Client: The target is a bacterial NADPH-dependent FMN reductase-like domain-containing protein.

Target sequence: MILGILGSASKDSITRVALLAVRDRLVAAGESFDLVDLAVEYRELHDVEQYDDPDPVSQTWALRRRVAAAAAVVLATPVYHGSFSGLLKNAVDHLLGDAFAGRPVGLVANGGGPRSGGGACDQLRSVVRALGGWSAPTHLAITGADFIDSRPSRFTSERMDALVNELRTFATASRTGFTTECPATG

Starting binder: MDEESLSVLARIVLFLLQRPELSKEEQEKIAKQGYKKKGITDEKIIKELLKETKYYYEFWKEQ

A model of the two together, with the target as the first chain:
């Protein structure tokens, strides 16, 4: 299971198009995919009183369960003010400090220019690390120009393939659990 | 690369990240022995796997 978290409030965003294109590649490679659409779910502000012992009917409880079921995560966001969305930050703030422990995390950002998506992805890498995750070295810094009829350009397709390969590679360690056993000795 | 080789790669990289005291020479030795232990004997394939191992280790070491 790979979890995609869509941090856009717009239902018709290029951010959504990019995340679904990554999903399609993961599914074609034999992965199952779970989509969290923050435009329509998990909209409640993080409640500090829910952090340690969340109510089982809370959004905090439900989101944590979906994250815990994932071997890998993909975070997709528009660029707002040179950064990832507040909607995505709020969703991530519901999680425990080990929520991404041992999991690869893919990063997708939709910005107005070639550098703004990269900046948002770089800031997200710090969040992923704080939650114990391994952000994939390949990120997607995309614009609308990278797509025609929801189809990515050749360049964007090649980067999506690289990201998918990185996610699947390190999802194997997440599925088997992290080990301290030396690989050379057994 | 097949799924078994990628699984070994992931284990080796994560092991090395927990051992920052290891020298680059020690890291390469451990990685090479790990691949060989899993039955990967083609030296060209091992060389590429070692390159990939170093890439991911160095990237995440900086995080």
């Amino acid at each position: 299971m790979i979890l995609g978290i869509l941090g856009s409030a717009s239902k018709d965003s290029i951010t959504r198009v990019a995340l679904l294109a990554v999903r399609d590649r993961l599914v074609a490679a034999g992965e199952s995919f779970d989509l969290v659409d923050l435009a329509v779910e998990y909209r409640e502000l993080h409640d500090v009183e829910q952090y340690d012992d969340p109510d089982p009917v809370s959004q905090t409880w439900a989101l944590r369960r979906r994250v815990a079921a994932a071997a890998a995560v993909v975070l997709a966001t528009p660029v707002y003010h040179g950064s990832f969305s507040g909607l995505l930050k709020n969703a991530v703030d519901h999680l425990l400090g080990d929520a991404f422990a041992g999991r690869p995390v893919g990063l997708v950002a939709n910005g107005g220019g070639p550098r703004s998506g990269g900046g948002a992805c770089d800031q997200l890498r710090s969040v992923v690390r704080a939650l114990g995750g391994w952000s994939a070295p390949t990120h997607l810094a995309i614009t609308g120009a990278d797509f025609i009829d929801s189809r990515p350009s050749r360049f964007t397709s090649e980067r999506m393939d690289a990201l998918v390969n990185e996610l699947r590679t390190f999802a194997t360690a997440s599925r088997t659990g992290f080990t301290t056993e030396c690989p050379a000795t057994g | 690369m097949d799924e078994e080789s990628l699984s070994v790669l992931a284990r080796i990289v994560l092991f090395l990240l927990q051992r920052p005291e290891l020298s680059k020479e020690e890291q390469e030795k451990i990685a090479k022995q790990g691949y060989k232990k899993k039955g990967i004997t083609d030296e060209k394939i091992i060389k590429e796997l070692l390159k990939e191992t170093k890439y991911y280790y160095e990237f995440w070491k900086e995080q």

Consultant: All structures and binding effects here are computed predictions, not measurements.

Client: Are K37M and Q63F likely to make the binder stickier?

Consultant: No, likely less sticky. Binder Lys37, in helix 2, hydrogen-bonds to the backbone of target Thr185, and the binder's terminal Gln63 to target Ser135. Neither replacement side chain can form such bonds, which may be why no reliable pose emerges. The starting design remains the template.

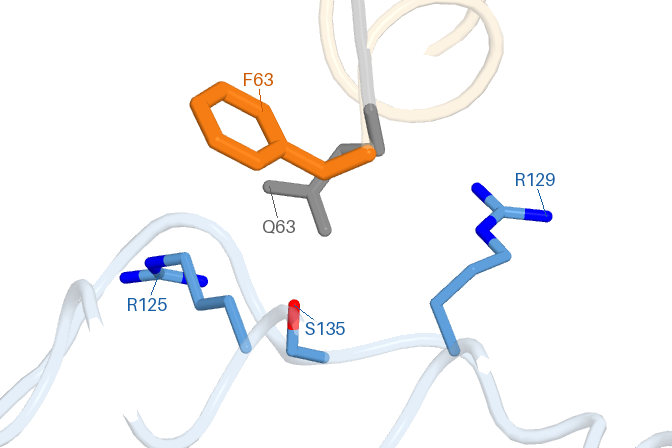
Q63F near target Arg125, Arg129 and Ser135, with the old side chain gray, the new one orange and the target blue. Here and below, any dashes link polar atoms that lie close in one sampled model; only those that persist from model to model count as bonds in the text.

Client: Do F15Y, Y55K and Y56E hurt predicted binding?

Consultant: Yes, they hurt it. Binder Phe15, in helix 1, lies along target Thr180 to Pro183. In helix 3, Tyr55 and Tyr56 cover target Pro137, with Tyr56 also meeting Phe170 and Glu166. Charges probably suit this largely nonpolar patch poorly, but the variant's placement is uncertain.

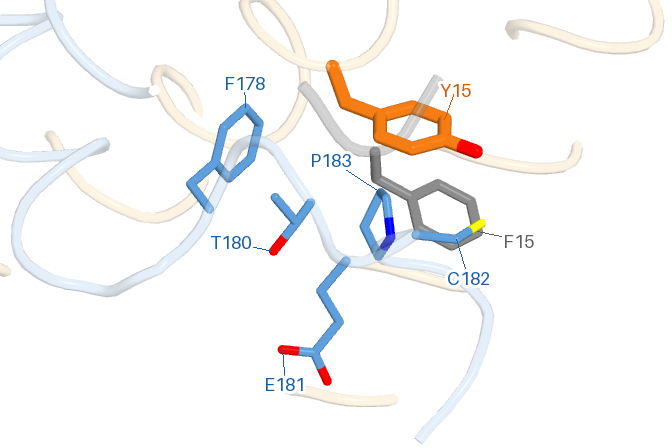
F15Y beside target Phe178 and Thr180 to Pro183.

Client: Does a variant with R11H and Q18Y gain or lose predicted affinity?

Consultant: It gains a great deal and becomes the template. In helix 1, Arg11 only grazed target Thr179, whereas His11 hydrogen-bonds to the target backbone at Phe178 and Glu181 and rests against Phe178 and Pro183. Position 18 trades contact with target Phe178 for packing and a hydrogen bond with Trp134. Rings that both pack and bond plausibly fit well here, though either substitution could be responsible.

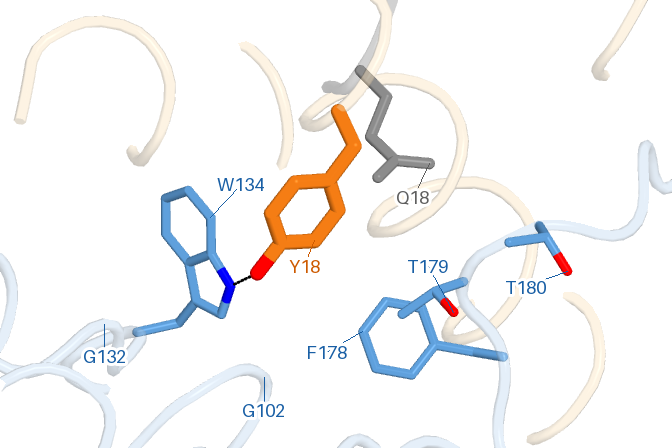
Q18Y near target Trp134 and Phe178.

Client: With H11M and L17V, is the binder expected to become less sticky?

Consultant: Yes, much less, and it has no dependable pose. Methionine cannot reproduce His11's hydrogen bonds, and valine may be too short to reach target Trp134 as Leu17 does.

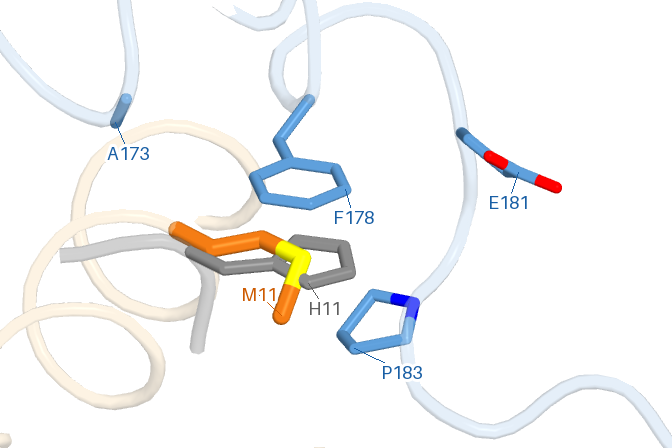
H11M near target Phe178, Glu181 and Pro183.

Client: What is your verdict on F15L with Q33R: help, hindrance or neither?

Consultant: A major predicted hindrance. Phe15 spanned target Glu181 to Pro183, while leucine merely brushes Pro183. In helix 2, Arg33 loses Gln33's contact with target Ala184. This target loop may need a broad ring to rest on.

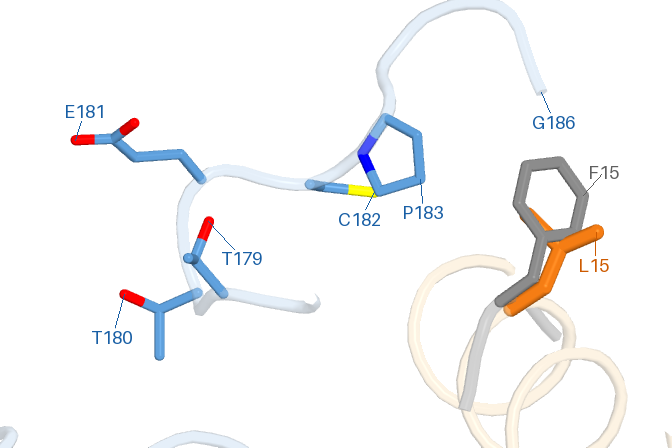
F15L beside target Glu181, Cys182 and Pro183.

Client: Do Q33R, K37M and Q63F improve the modelled interface?

Consultant: No, predicted binding worsens sharply. Arg33 keeps target Ala184, but Met37 loses Thr185 and retains only Gly186. Phe63 gives up the Ser135 bond, leaning on target Arg125 and bonding to Arg129 through its backbone. Binder His11 also swaps its backbone bonds for one to target Thr176.

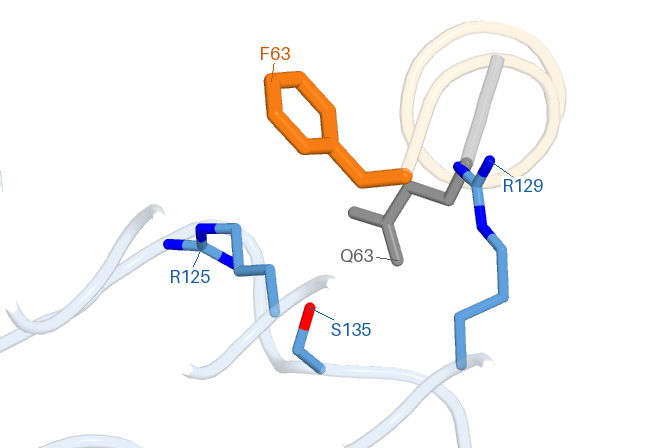
Q63F near target Arg125, Arg129 and Ser135.

Client: Are L14M, Q33R and E62K likely to make it stickier?

Consultant: Yes, likely stickier, so this becomes the template. Met14, in helix 1, keeps leucine's contacts with target Trp134 and Phe170 but drops Phe178. Arg33 still meets Ala184, and position 62 has no lasting target contact before or after. His11 again shifts to target Ala173 and Thr176, so that shift alone seems not to explain the previous loss. Flexible methionine may settle better against the aromatic rings, but the contacts don't clearly explain the gain.

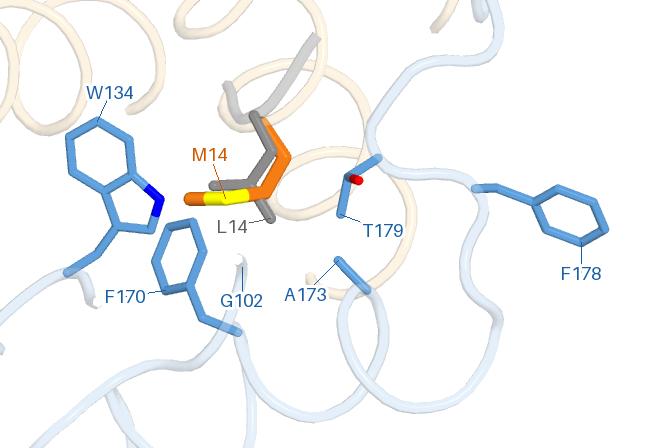
L14M near target Trp134, Phe170 and Phe178.

Client: Do L6A, F15L and K37M hurt predicted binding?

Consultant: Yes, badly. Ala6, in helix 1, still touches target Thr169, but Leu15 loses the stretch from Thr180 to Pro183 and only skims Phe178. Met37 leaves Thr185, and binder Tyr18 loses target Trp134. The smaller side chains may loosen the whole helix.

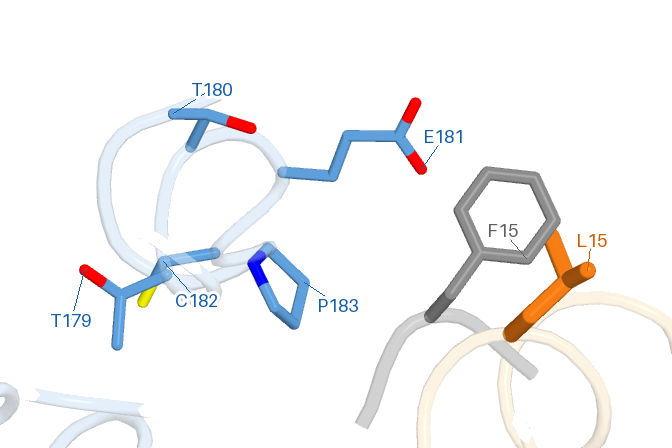
F15L beside target Thr180 to Pro183.

Client: Does the L6A, K37M and Q63F variant gain or lose predicted affinity?

Consultant: It loses heavily. Ala6 keeps target Thr169, Met37 touches Ala184 as well as Thr185, and Phe63 trades the Ser135 bond for contact with Arg125 and a backbone bond to Arg129. Added contacts evidently need not mean better predicted binding.

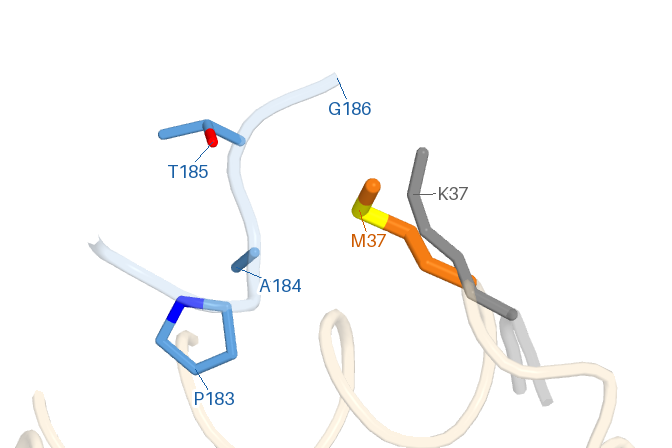
K37M near target Ala184 and Thr185.

Client: With just L6A and K37M, is it expected to become less sticky?

Consultant: Yes, far less, so the last step's loss does not require Q63F. Both positions keep their target partners, but binder Ile30 loses target Pro183 and Gln63 loses its Ser135 bond. Leucine's bulk or lysine's charge may help seat the binder.

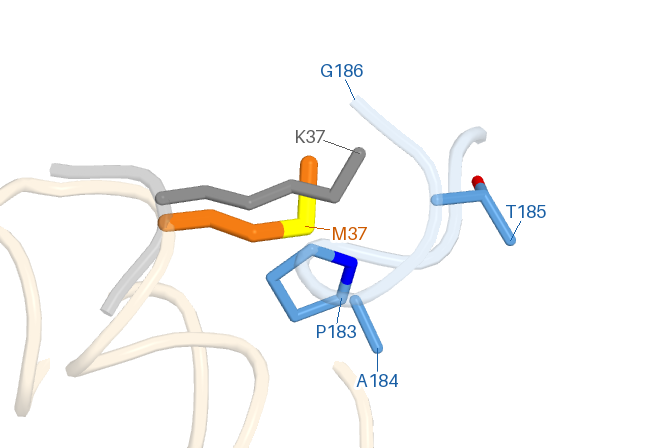
K37M beside target Pro183 to Gly186.

Client: Are H11I, V13I and F59V a help, a hindrance or neither?

Consultant: A severe predicted hindrance, leaving no trustworthy pose. Isoleucine cannot make His11's bond to target Thr176, Ile13 may crowd target Phe170 where valine fitted, and Val59 removes a helix 3 ring from target Pro137.

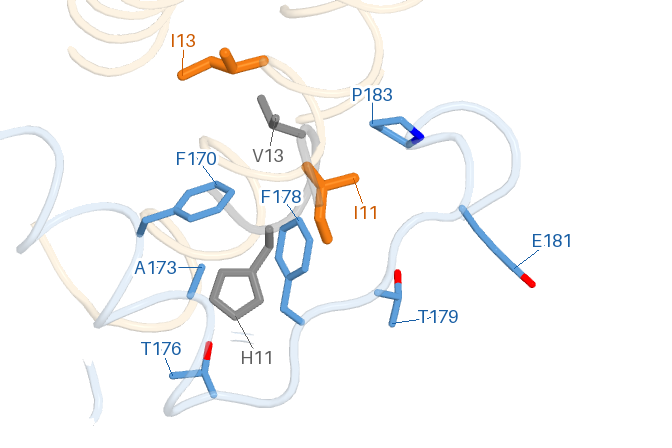
H11I and V13I near target Phe170, Ala173 and Thr176.

Client: Do H11Q, M14V and W60L improve the modelled fit?

Consultant: No, predicted binding is far worse and the pose unresolved. Trp60, in helix 3, contacts target Trp134, Ser135, Pro137 and Phe170 and bonds to Ser135's backbone. Leucine has neither that breadth nor a side-chain donor. Val14 shortens the reach toward the same aromatics, and Gln11 lacks histidine's ring.

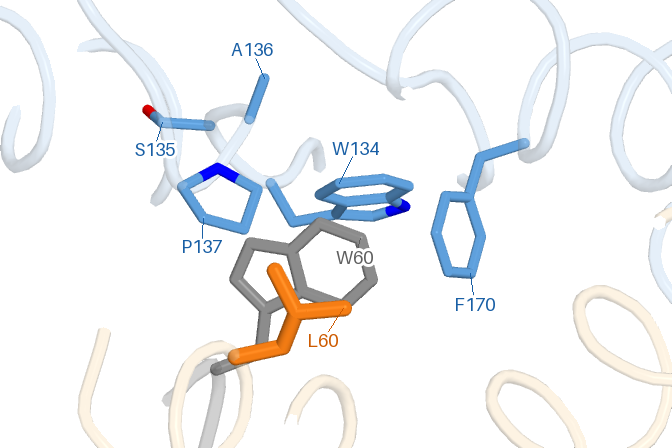
W60L near target Trp134, Ser135, Pro137 and Phe170.

Client: On the current template, are K37M and Q63F likely to make it stickier?

Consultant: No, likely less sticky. Met37 moves from target Thr185 to Ala184, and Phe63 leaves Ser135 and Arg129 for Arg125. The drop was larger with L6A included, suggesting that Leu6's bulk matters.

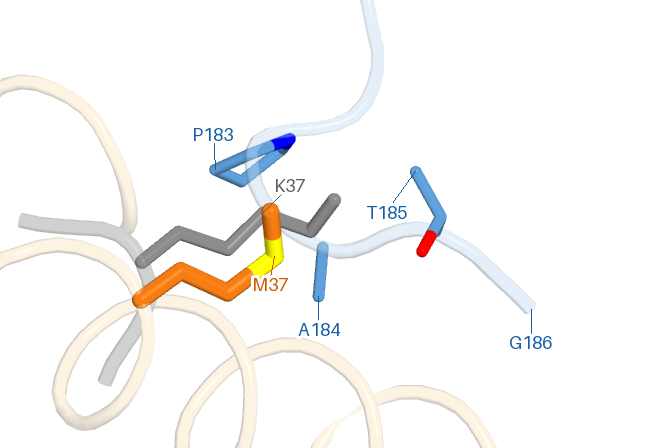
K37M alongside target Ala184 and Thr185.

Client: Do E3Q, A10M and M14I hurt predicted binding?

Consultant: Yes, severely, and no pose is convincing. Gln3 removes the charge behind helix 1's salt bridge to target Arg168. Ala10 sits against target Thr169 and Phe170, perhaps leaving no room for methionine, and branched Ile14 may fit Trp134 and Phe170 poorly.

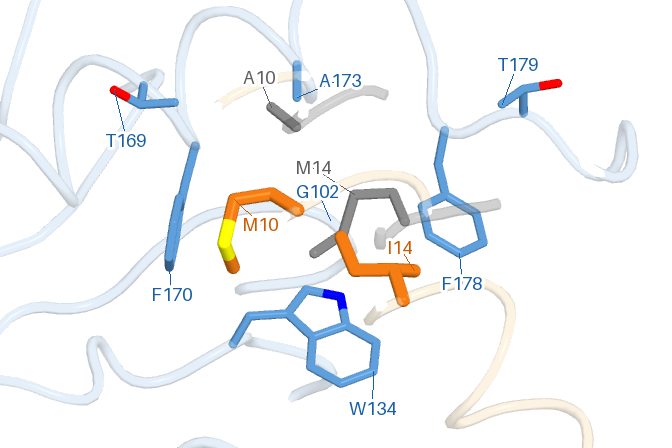
M14I and A10M near target Trp134, Thr169 and Phe170.

Client: With R19K, I30L and W60E, is predicted affinity gained or lost?

Consultant: Much is lost, with no credible pose. Arg19, in a binder loop, hardly reached target Thr180, and Leu30 reshapes helix 2's contact with Pro183. Glu60 is my main suspect, since it puts a charge where tryptophan met nonpolar rings, but it is not isolated.

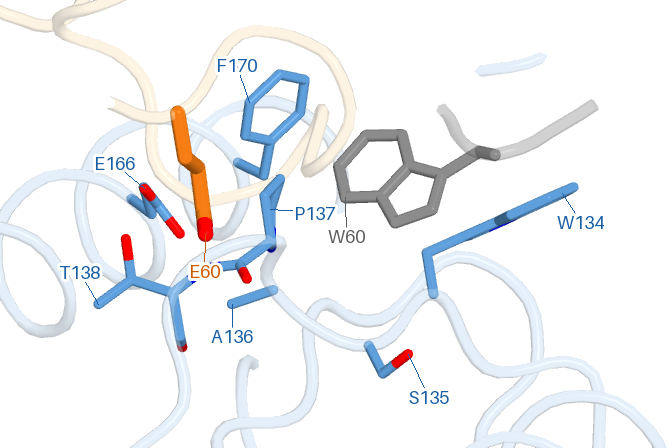
W60E, laid onto the template's pose, near target Trp134, Ser135, Pro137 and Phe170.

Client: With F15L and K37M, is it expected to become less sticky?

Consultant: Yes, much less. Both alter the hold on the target loop, Phe15 at Thr180 to Pro183 and Lys37 at Thr185. Losing ring and charge together may release it, though the new placement is unclear.

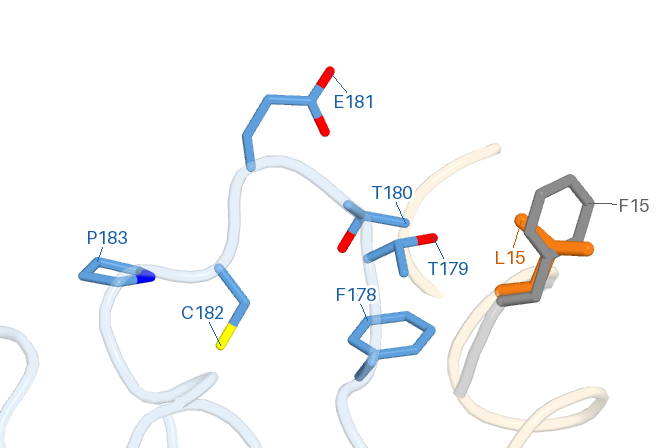
F15L near target Phe178 to Pro183.

Client: What is your verdict on K37M with I45E?

Consultant: A large predicted hindrance, without a settled pose. Besides replacing the lysine on target Thr185, it changes Ile45 in helix 3, which has no stable target contact. Glutamate there might disturb the binder's own fold.

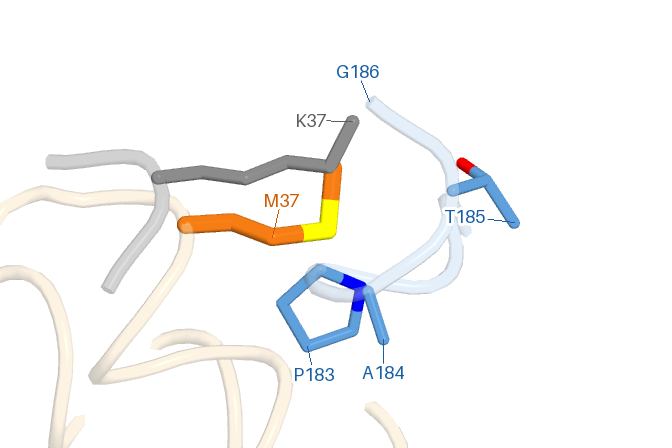
K37M next to target Thr185 and Gly186.

Client: Which design is best overall?

Consultant: The template carrying R11H, L14M, Q18Y, Q33R and E62K. It is predicted to bind far better than the start, with a confidently modelled interface.

Final binder: MDEESLSVLAHIVMFLLYRPELSKEEQEKIAKRGYKKKGITDEKIIKELLKETKYYYEFWKKQ

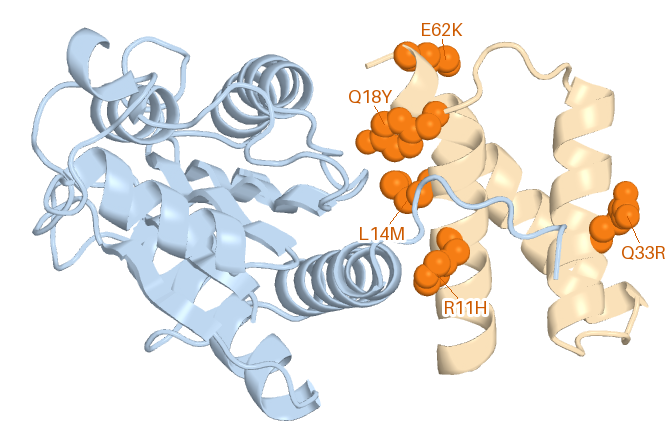
The final complex, with the target pale blue, the binder pale orange and side chains that differ from the start as orange spheres.

Client: What does this target want from a binder?

Consultant: The predictions favor nonpolar cover for target Trp134, Pro137 and Phe170: small Ala10, hydrophobic Val13, Met14 and Leu17, and aromatic Tyr55, Tyr56, Phe59 and Trp60. Along the target loop from Thr180 to Thr185, they favor Phe15's ring, supported by Ile12, Ile30, Arg33 and Lys37, and at target Thr169, Leu6's bulk.

They also favor polar partners: binder His11 for target Thr176, Tyr18 for Trp134, Gln63 for Ser135 and Glu3 for Arg168.

They disfavor shrinking or charging the aromatic contacts, enlarging Ala10, and making positions 11, 37 or 63 nonpolar. Substitutions always came in groups, so each single-position preference is an inference.